How a small helical binder meets the Phe77 loop of a PIN-family protein

The most distinctive residue of this site is a phenylalanine in a loop of the target, just after a helix that ends in a run of phenylalanine, serine and tryptophan. A big aromatic ring offers a binder a greasy surface to cover, while the loop's backbone offers hydrogen bonds. The target is a putative toxin component of a toxin-antitoxin system, from the PIN family.

Target sequence: MGAVTKVVIDTNVFISAFGWDGKPEAVLSLMEQRKIVNCITNDIYSELQRVVACPKLKFSPTLQVNILEFVFSWSSFVQPKETVAVIADDPDDDKILACAIAANASAIISGDPHLLSLGSYRSIPIMTPAQFLEHKH

The binder is a minibinder, a small protein built from helices.

Starting binder sequence: ESFFEEQAEAIFQFPPDQASLLVVFFLLRIFRETIPDPRALEKFEEIRRLLHEQGKASEELVERIADLADETFPDEEARRLIRRLVRRFRRR

Here is the predicted structure of the unmutated complex.
Amino acid sequence: MGAVTKVVIDTNVFISAFGWDGKPEAVLSLMEQRKIVNCITNDIYSELQRVVACPKLKFSPTLQVNILEFVFSWSSFVQPKETVAVIADDPDDDKILACAIAANASAIISGDPHLLSLGSYRSIPIMTPAQFLEHKH
Amino acid sequence: ESFFEEQAEAIFQFPPDQASLLVVFFLLRIFRETIPDPRALEKFEEIRRLLHEQGKASEELVERIADLADETFPDEEARRLIRRLVRRFRRR
């Protein structure tokens, strides 16, 4: 397989794509086409497990499994090698940054204003799904 | 150090009570990527459907997919890895 673009996708992108509007994001289609690979850590995946099970979301067990299976199936697990403490009030965002460093990712994809306001982290650009799709892949 | 071996090692770090679902996901992923036998594919898709209906990996489903994977994968190293994963999470 040729070189595949490695990204780190904020878990809220997956939740939004499957749960709230019901429309698949075009970024997820790129994952299924194997044009990009999502990189994830055990801690980030465990957070996803907790979030999809949160009663406030009212996700059916079927939807929870569907989200979890999709992310598992199209992601590569990486091990963070360093602790990141950039965003003092949001340790979940720091986990995304640490994952991107461990993976040597080409981009971080998020809709979170806190992450987006950084613009980049150690030369890894942070952008929305729409911005990522504008860069032909 | 194959891609699947590295991903299997990540799964070992999860607590056992969370891991049976991940073992099923892992086996479904390996199958989709390595074994295109139409009869085996249909059986894996049935297991996938049951998993989604139940919302969890019952002991029966874990056993069924492990047996199917052992029958289906031609490579002894892959089968050994699968047996290791299943053994880790069956009552470990």
């Amino acid at each position: 397989m040729g070189a595949v673009t490695k990204v780190v996708i904020d878990t809220n992108v997956f939740i939004s794509a499957f749960g709230w509007d019901g429309k698949p994001e075009a970024v997820l289609s790129l994952m299924e086409q194997r044009k990009i690979v999502n990189c994830i850590t055990n801690d980030i995946y465990s957070e996803l497990q907790r979030v999809v099970a949160c009663p406030k979301l009212k996700f059916s067990p079927t939807l929870q499994v569907n989200i979890l299976e999709f992310v598992f199936s199209w992601s590569s697990f990486v091990q963070p090698k360093e602790t990141v403490a950039v965003i003092a009030d949001d340790p979940d965002d720091d986990k995304i940054l640490a994952c991107a460093i461990a993976a040597n990712a080409s981009a971080i994809i998020s809709g979170d204003p806190h992450l987006l306001s950084l613009g980049s982290y150690r030369s890894i650009p942070i952008m929305t799904p729409a911005q990522f799709l504008e860069h032909k892949h | 150090e194959s891609f699947f071996e590295e991903q299997a090692e990540a799964i070992f770090q999860f607590p056992p009570d969370q891991a049976s679902l991940l073992v099923v996901f892992f086996l479904l992923r390996i199958f989709r990527e390595t074994i295109p036998d139409p009869r085996a594919l249909e059986k894996f898709e049935e297991i996938r459907r049951l998993l989604h209906e139940q919302g969890k990996a019952s002991e029966e489903l874990v056993e069924r997919i492990a047996d199917l994977a052992d029958e289906t994968f031609p490579d002894e190293e892959a089968r050994r890895l699968i047996r290791r994963l299943v053994r880790r999470f069956r009552r470990r």

The phenylalanine is the target's Phe77. Around it lie Asn42 and Tyr45 on one side, and Phe72, Val65 and Leu68 on another. Charged residues sit at the rim: Arg34 is positive and Glu69 negative. In the starting model, the binder's Phe14 packed against Asn42, Tyr45 and Phe77, and its Phe25 against Val65, Leu68, Glu69 and Phe72. Its Glu33 paired with Arg34, and its Arg48 with Glu69. Everything below, structures and binding effects alike, was computed; nothing was measured in a laboratory. Each step changed the best design so far, and a mutation was carried forward only if the result became the new best.

The first step made four mutations: serine in place of Gln7, tyrosine in place of Ile11, asparagine in place of Phe14, and lysine in place of Phe25. The modelled interaction became much weaker, and the starting design stayed the best. Gln7 had reached the backbone of the target's Phe77, Ile11 had covered Phe72, and the two phenylalanines had filled the greasy patches. The new model gave no trustworthy placement, so the new contacts cannot be read. Putting polar or charged groups where phenylalanines had met greasy residues probably hurt, but the shares cannot be separated.

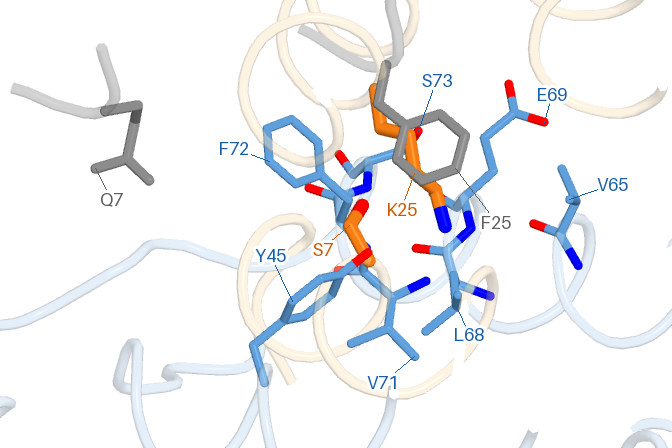
Serine in place of Gln7 and lysine in place of Phe25, laid onto the earlier pose near the target's Val65, Leu68, Glu69 and Phe72, with old side chains gray, new ones orange and target residues blue. Each close-up shows one of several predicted models, with close polar atoms joined by dashes; some don't hold up in repeat predictions, and the text doesn't count them.

The next step put asparagine in place of Glu6, on the binder's first helix. The modelled interface improved, and this became the best design so far. Glu6 had made no steady contact with the target; Asn6 formed a side-chain hydrogen bond to the backbone of Phe77. Neighbouring Gln7 shifted its own hydrogen bond from the backbone of Phe77 to that of Phe72. A neutral, polar side chain seems to suit this spot, and the new bond is a likely reason for the gain.

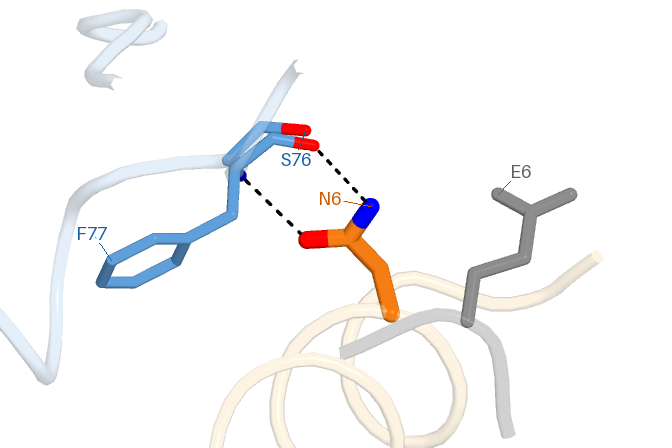
Asparagine in place of Glu6, beside the target's Ser76 and Phe77.

Alanine then replaced Phe25, on the second helix, with nothing else altered. Computed binding went down sharply, and Phe25 was kept. The phenylalanine had packed on the target's Val65, Leu68, Glu69 and Phe72; with alanine, no reliable pose emerged. Because this mutation stood alone, the loss can be tied to it: alanine is probably too small to cover that greasy patch.

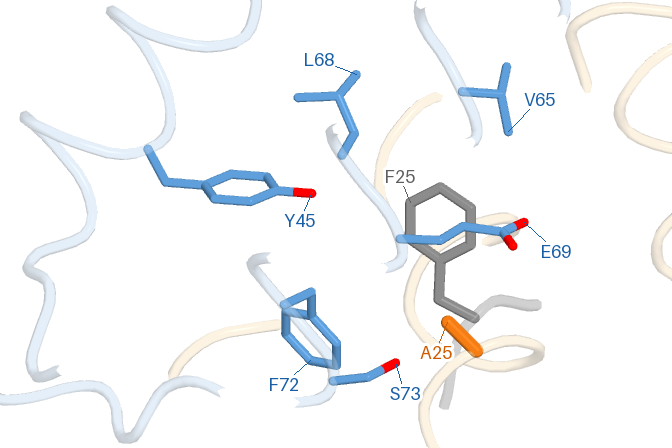
Alanine in place of Phe25, with the target's Val65, Leu68, Glu69 and Phe72 around it.

Arginine in place of Leu28, also on the second helix, came next. Predicted binding was essentially unchanged, so the mutation was not carried forward. Leu28 had only grazed the target's Glu69, whereas Arg28 packed on it and formed a salt bridge. An extra positive charge may add little here because the binder's Arg48 already pairs with Glu69.

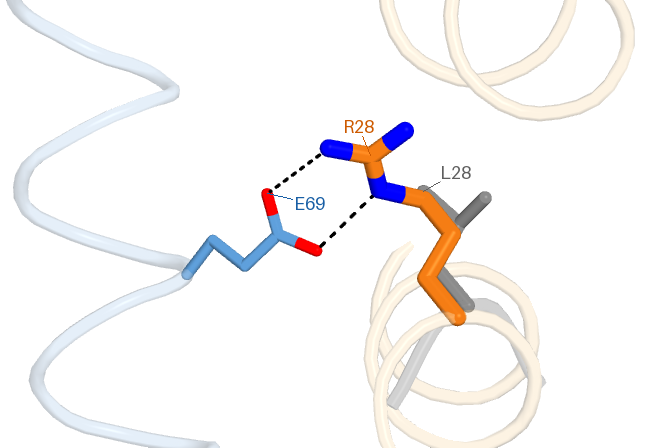
Arginine in place of Leu28, facing the target's Glu69.

The following step placed leucine at position 29 of the second helix, in place of Arg29. The design was expected to bind about as well as before, and the arginine stayed. Arg29 had bonded to the backbone of the target's Ser73 and packed on Trp74, while sitting near Arg34, a residue of the same charge. Leu29 kept only packing on Ser73. The contacts do not show why losing the others cost nothing.

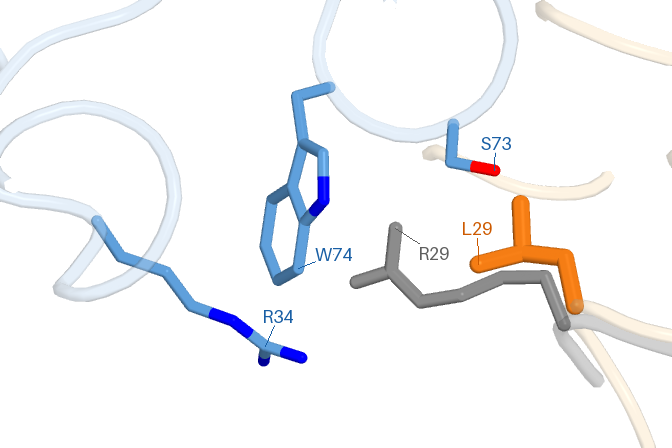
Leucine in place of Arg29, near the target's Arg34, Ser73 and Trp74.

Four mutations then came together: arginine in place of Gln13, aspartate in place of Gln18, glutamine in place of Ala19, and tyrosine in place of Ala78. The modelled interaction got stronger, and all four were carried into the best design so far. Gln13, on the first helix, had scarcely met the target; Arg13 formed a hydrogen bond to Asn42 and packed on Gln79. Position 18 stayed at the fringe near Gln49, and positions 19 and 78 touched nothing on the target before or after. Arginine's longer side chain may help at position 13, though no step isolated it.

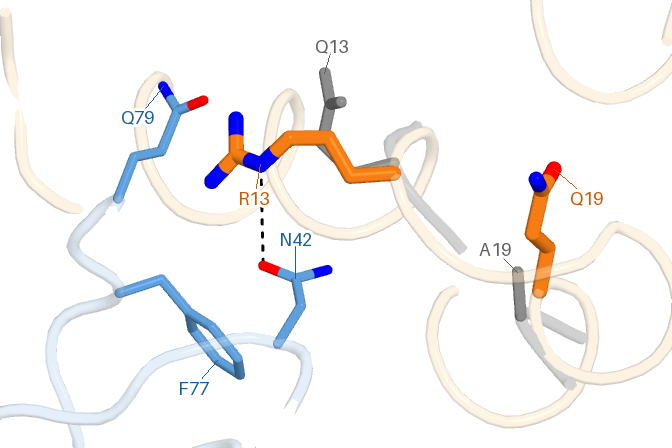
Arginine in place of Gln13 and glutamine in place of Ala19, with the target's Asn42, Phe77 and Gln79.

Arginine in place of Leu28 was tried again, now on the improved design. Once more the computed effect was neutral, and leucine remained. Arg28 again made its salt bridge to the target's Glu69, but Gln7 lost its hydrogen bond to the backbone of Phe77 and its packing there. As before, Arg48 already served Glu69, which may be why another positive charge brought no benefit.

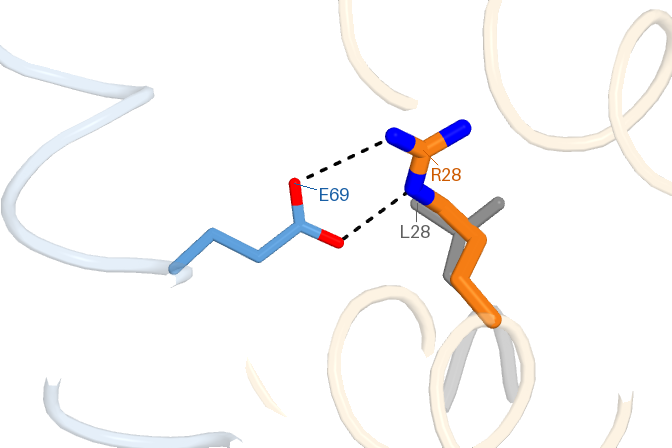
Arginine in place of Leu28 in the newer design, facing the target's Glu69.

Next, methionine took the place of Phe14, in the loop between the first two helices. The modelled interface deteriorated badly, and Phe14 was retained. Phenylalanine had packed on the target's Asn42, Tyr45 and Phe77; methionine still met the first two but lost Phe77. Methionine is greasy too, so greasiness alone does not seem to be enough; the aromatic ring probably matters beside Tyr45 and Phe77.

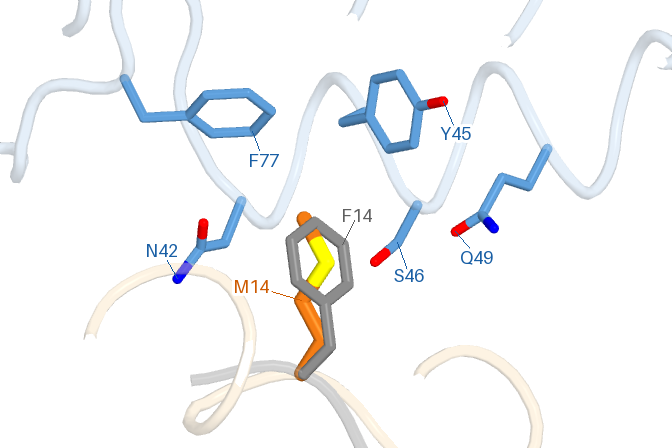
Methionine in place of Phe14, among the target's Asn42, Tyr45 and Phe77.

Another step combined methionine in place of Gln7, tyrosine in place of Phe14, tyrosine in place of Leu28, and lysine in place of Arg48. It was expected to be a far weaker binder, and none of the four was kept. Gln7 had bonded to the backbones of the target's Phe72, Ser75 and Phe77, and Arg48 had paired with Glu69. No dependable pose was found for the variant. Methionine cannot replace glutamine's polar side-chain bonds, which may be part of the loss, but the mutations cannot be told apart.

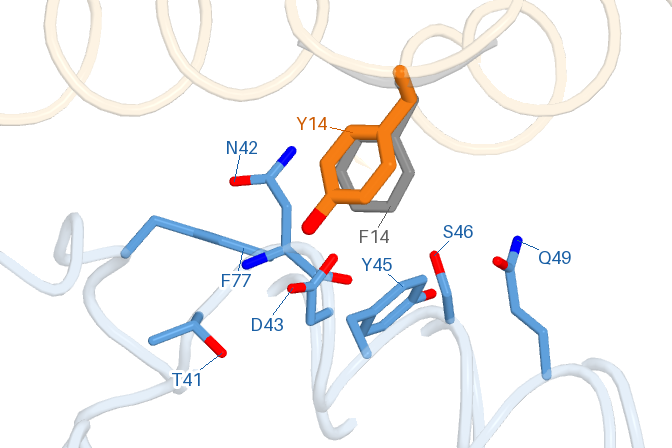
Tyrosine in place of Phe14, laid onto the earlier pose near the target's Asn42, Tyr45 and Phe77.

Tyrosine in place of Phe14 returned in the next step, joined by asparagine in place of Asp18, tyrosine in place of Arg32, and lysine in place of Glu33. Predicted binding fell steeply again, leaving the best design so far untouched. Arg32 had paired with the target's Glu69 and Glu33 with its Arg34, and the variant's contacts could not be placed with confidence. Lysine at position 33 would bring a positive charge towards positive Arg34, a plausible source of trouble, though not one shown separately.

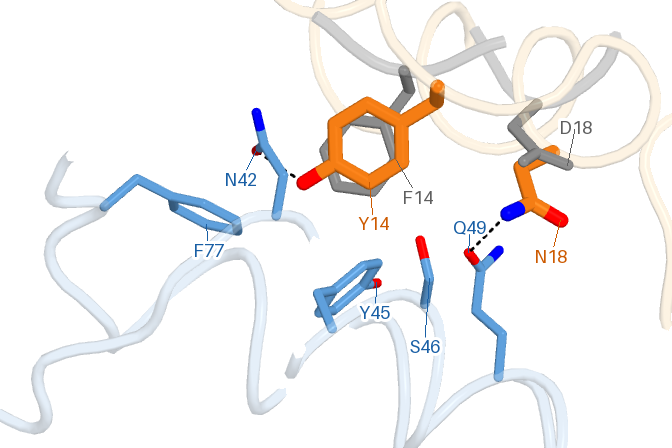
Tyrosine in place of Phe14 and asparagine in place of Asp18, near the target's Asn42, Tyr45, Gln49 and Phe77.

Serine in place of Ala10, on the first helix, was then tested alone. Computed binding dropped by a large margin, and alanine stayed. Position 10 itself looked the same: its backbone still bonded to the target's Asn42, and its side chain still packed on Phe77. What vanished was nearby, namely Asn6's hydrogen bond to the backbone of Phe77 and those of Gln7 to Ser75 and Phe77. Serine is slightly larger and more polar, which may disturb a tight, greasy spot, but the contacts do not prove it.

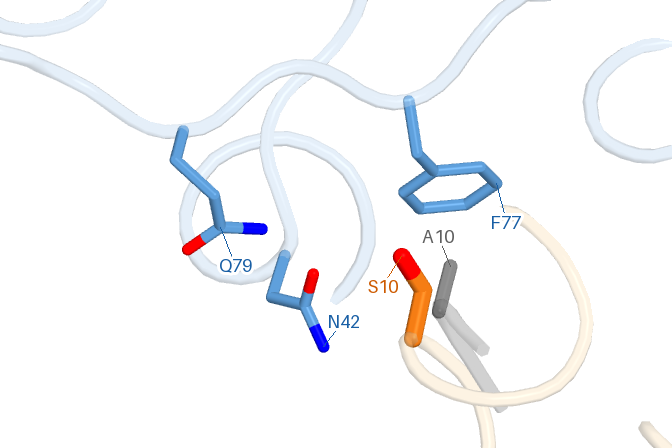
Serine in place of Ala10, beside the target's Asn42 and Phe77.

The next mutation was phenylalanine in place of Arg29. The modelled interaction became weaker, and arginine was kept. Phe29 still packed on the target's Ser73 and Trp74 but lost the hydrogen bond to the backbone of Ser73. Leucine had lost that bond earlier without penalty, so the missing bond does not by itself explain this result, and the contacts offer no clear alternative.

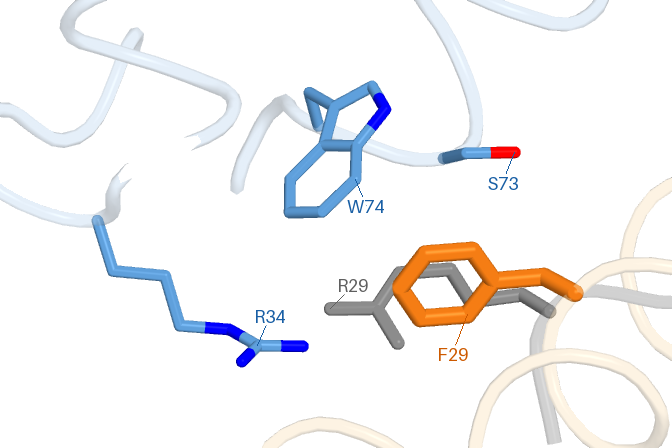
Phenylalanine in place of Arg29, near the target's Ser73 and Trp74.

Asparagine in place of Gln7 followed. This was predicted to be a weaker binder, and the glutamine was retained. Asn7 kept its predecessor's bonds to the backbones of the target's Phe72, Ser75 and Phe77, yet neighbouring Asn6 lost its own bond to Phe77. Asparagine has the same kind of polar group on a shorter side chain, so reaching the loop may have come at its neighbour's expense.

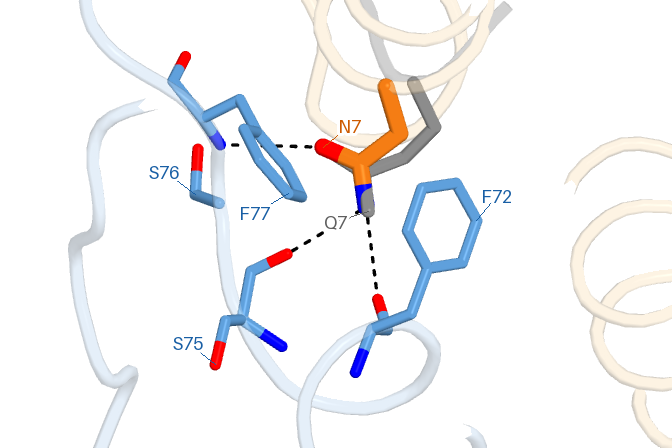
Asparagine in place of Gln7, with the target's Phe72, Ser75 and Phe77.

Isoleucine in place of Ala10, methionine in place of Phe14, glutamate in place of Arg29, and tyrosine in place of Arg48 were then combined. The modelled interface collapsed to a much poorer one, and all four were dropped. They replaced contacts with the target's Asn42, Phe77, Ser73 and Glu69, and no firm pose took their place. Methionine at position 14 had already done great harm alone, so it probably contributed; what the others added is unknown.

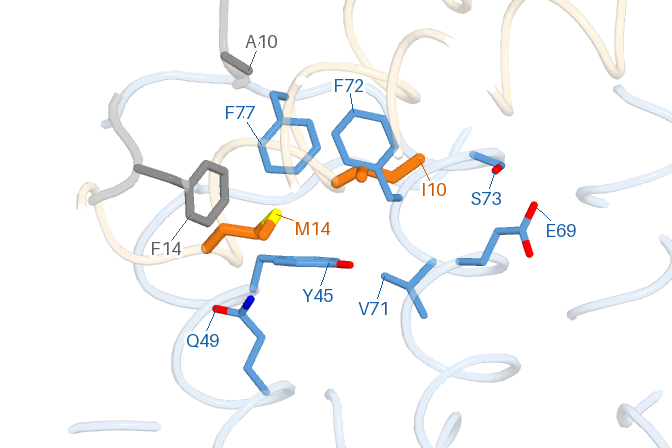
Isoleucine in place of Ala10 and methionine in place of Phe14, laid onto the earlier pose near the target's Tyr45, Phe72 and Phe77.

The next combination was alanine in place of Phe14, glutamate in place of Asp18, tryptophan in place of Phe25, and methionine in place of Leu28. Computed binding again went down heavily, so the best design so far did not change. Both phenylalanines that had covered the target's greasy residues were gone, and the new arrangement could not be modelled reliably. Alanine may leave Phe14's place underfilled and tryptophan may be too large for Phe25's, but neither was tested alone.

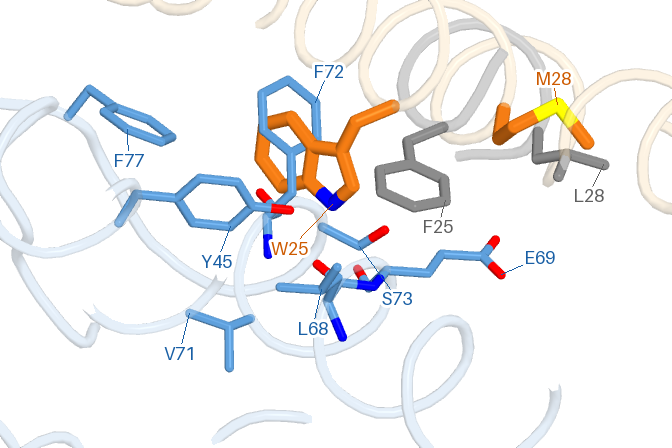
Tryptophan in place of Phe25 and methionine in place of Leu28, laid onto the earlier pose near the target's Leu68, Glu69 and Phe72.

Histidine in place of Asn6, tyrosine in place of Phe25, valine in place of Leu28, and leucine in place of Arg32 came next. The variant was expected to be a much weaker binder and was set aside. Most contacts survived: His6 still bonded to the backbone of the target's Phe77, and Tyr25 still packed on Val65, Leu68, Glu69 and Phe72. Leu32 lost Arg32's salt bridge to Glu69. The contacts do not account for so large a fall, nor show which mutation caused it.

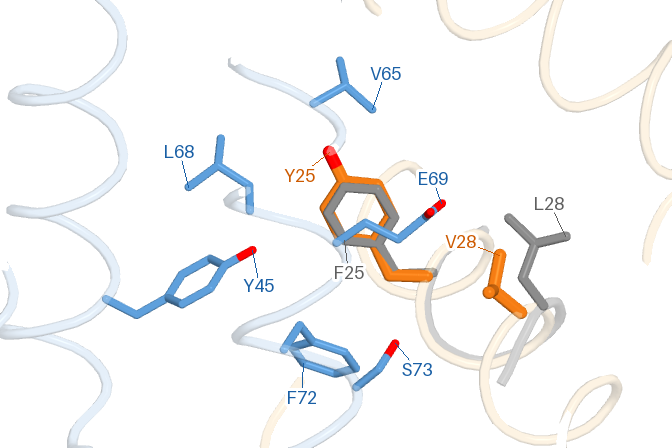
Tyrosine in place of Phe25 and valine in place of Leu28, near the target's Val65, Leu68, Glu69 and Phe72.

A further step joined tryptophan in place of Phe3, isoleucine in place of Leu21, leucine in place of Phe26, and arginine in place of His52. The modelled interaction weakened, and none was carried forward. Trp3 gained contacts with the target's Phe72, Ser73 and Ser75, and Arg52 formed a salt bridge with Glu69. Yet Arg29 and Arg48 each lost some packing. Why the gains did not pay is unclear from the contacts; Glu69 already had positive partners, so another may have been of little use.

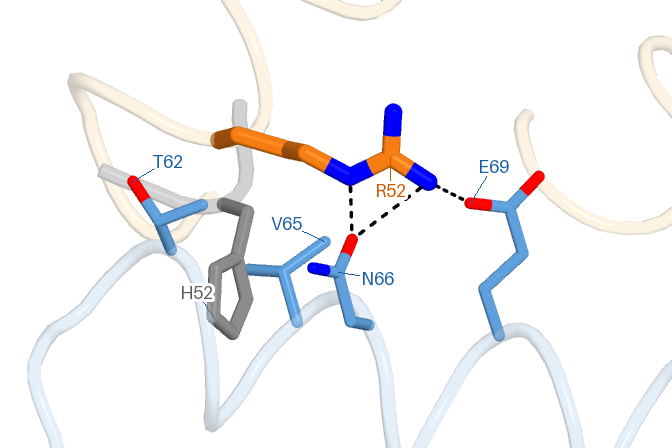
Arginine in place of His52, with the old binder laid onto the new pose, near the target's Thr62, Val65, Asn66 and Glu69.

Valine then replaced Ala66, on the fourth helix. Predicted binding improved, and this became the best design so far. Neither side chain touched the target. Elsewhere, Phe26 gained packing on the target's Phe72, Leu51 gained packing on Val65, and the backbone of His52 bonded to Thr62, while Arg32 lost its salt bridge to Glu69. A larger greasy side chain may steady the binder itself, though the contacts only hint at this.

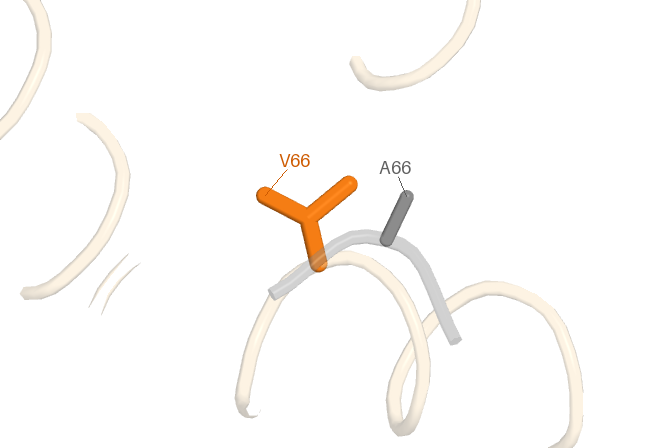
Valine in place of Ala66, away from the interface, with no target residue close enough to be drawn.

No later design replaced that one, so it is the overall best. It carries the mutations at positions 6, 13, 18, 19, 66 and 78, and its modelled interaction is far stronger than the starting design's.

Final binder sequence: ESFFENQAEAIFRFPPDDQSLLVVFFLLRIFRETIPDPRALEKFEEIRRLLHEQGKASEELVERIVDLADETFPDEEYRRLIRRLVRRFRRR

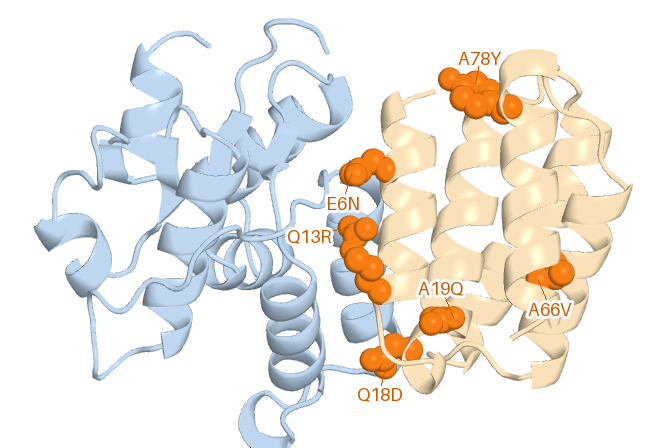
The whole final complex, with the target pale blue, the binder pale orange and the side chains that differ from the start as orange spheres.

What does this target want from a binder? The predictions favor an aromatic, greasy core. Phenylalanine at position 25 covers the target's Val65, Leu68 and Phe72, and alanine there was costly on its own. Phenylalanine at position 14 sits against Tyr45 and Phe77, and methionine alone was a poor substitute. Tyrosine at either position appeared only in failing combinations, so its own effect is open. Ile11, Leu22 and Leu51 add greasy contacts, but no step tested them alone.

Beside that core, the Phe77 loop favors neutral, polar side chains that can bond to its backbone: asparagine at position 6 and glutamine, rather than the shorter asparagine, at position 7. Position 10 should stay small and greasy, since even serine was strongly disfavored. At the rim, charges should be complementary: a negative residue at position 33 for Arg34, and a positive one at position 48 for Glu69. That advice rests on the modelled contacts and on combined mutations, not on isolated tests. Extra positive charge at position 28 made no difference. Position 29 tolerated leucine but not phenylalanine.

The predictions advise against shrinking the core phenylalanines, placing charge among the greasy residues, or assuming that more contacts mean tighter binding. They also suggest looking beyond the interface, because a mutation that never touched the target, valine at position 66, was among those that helped.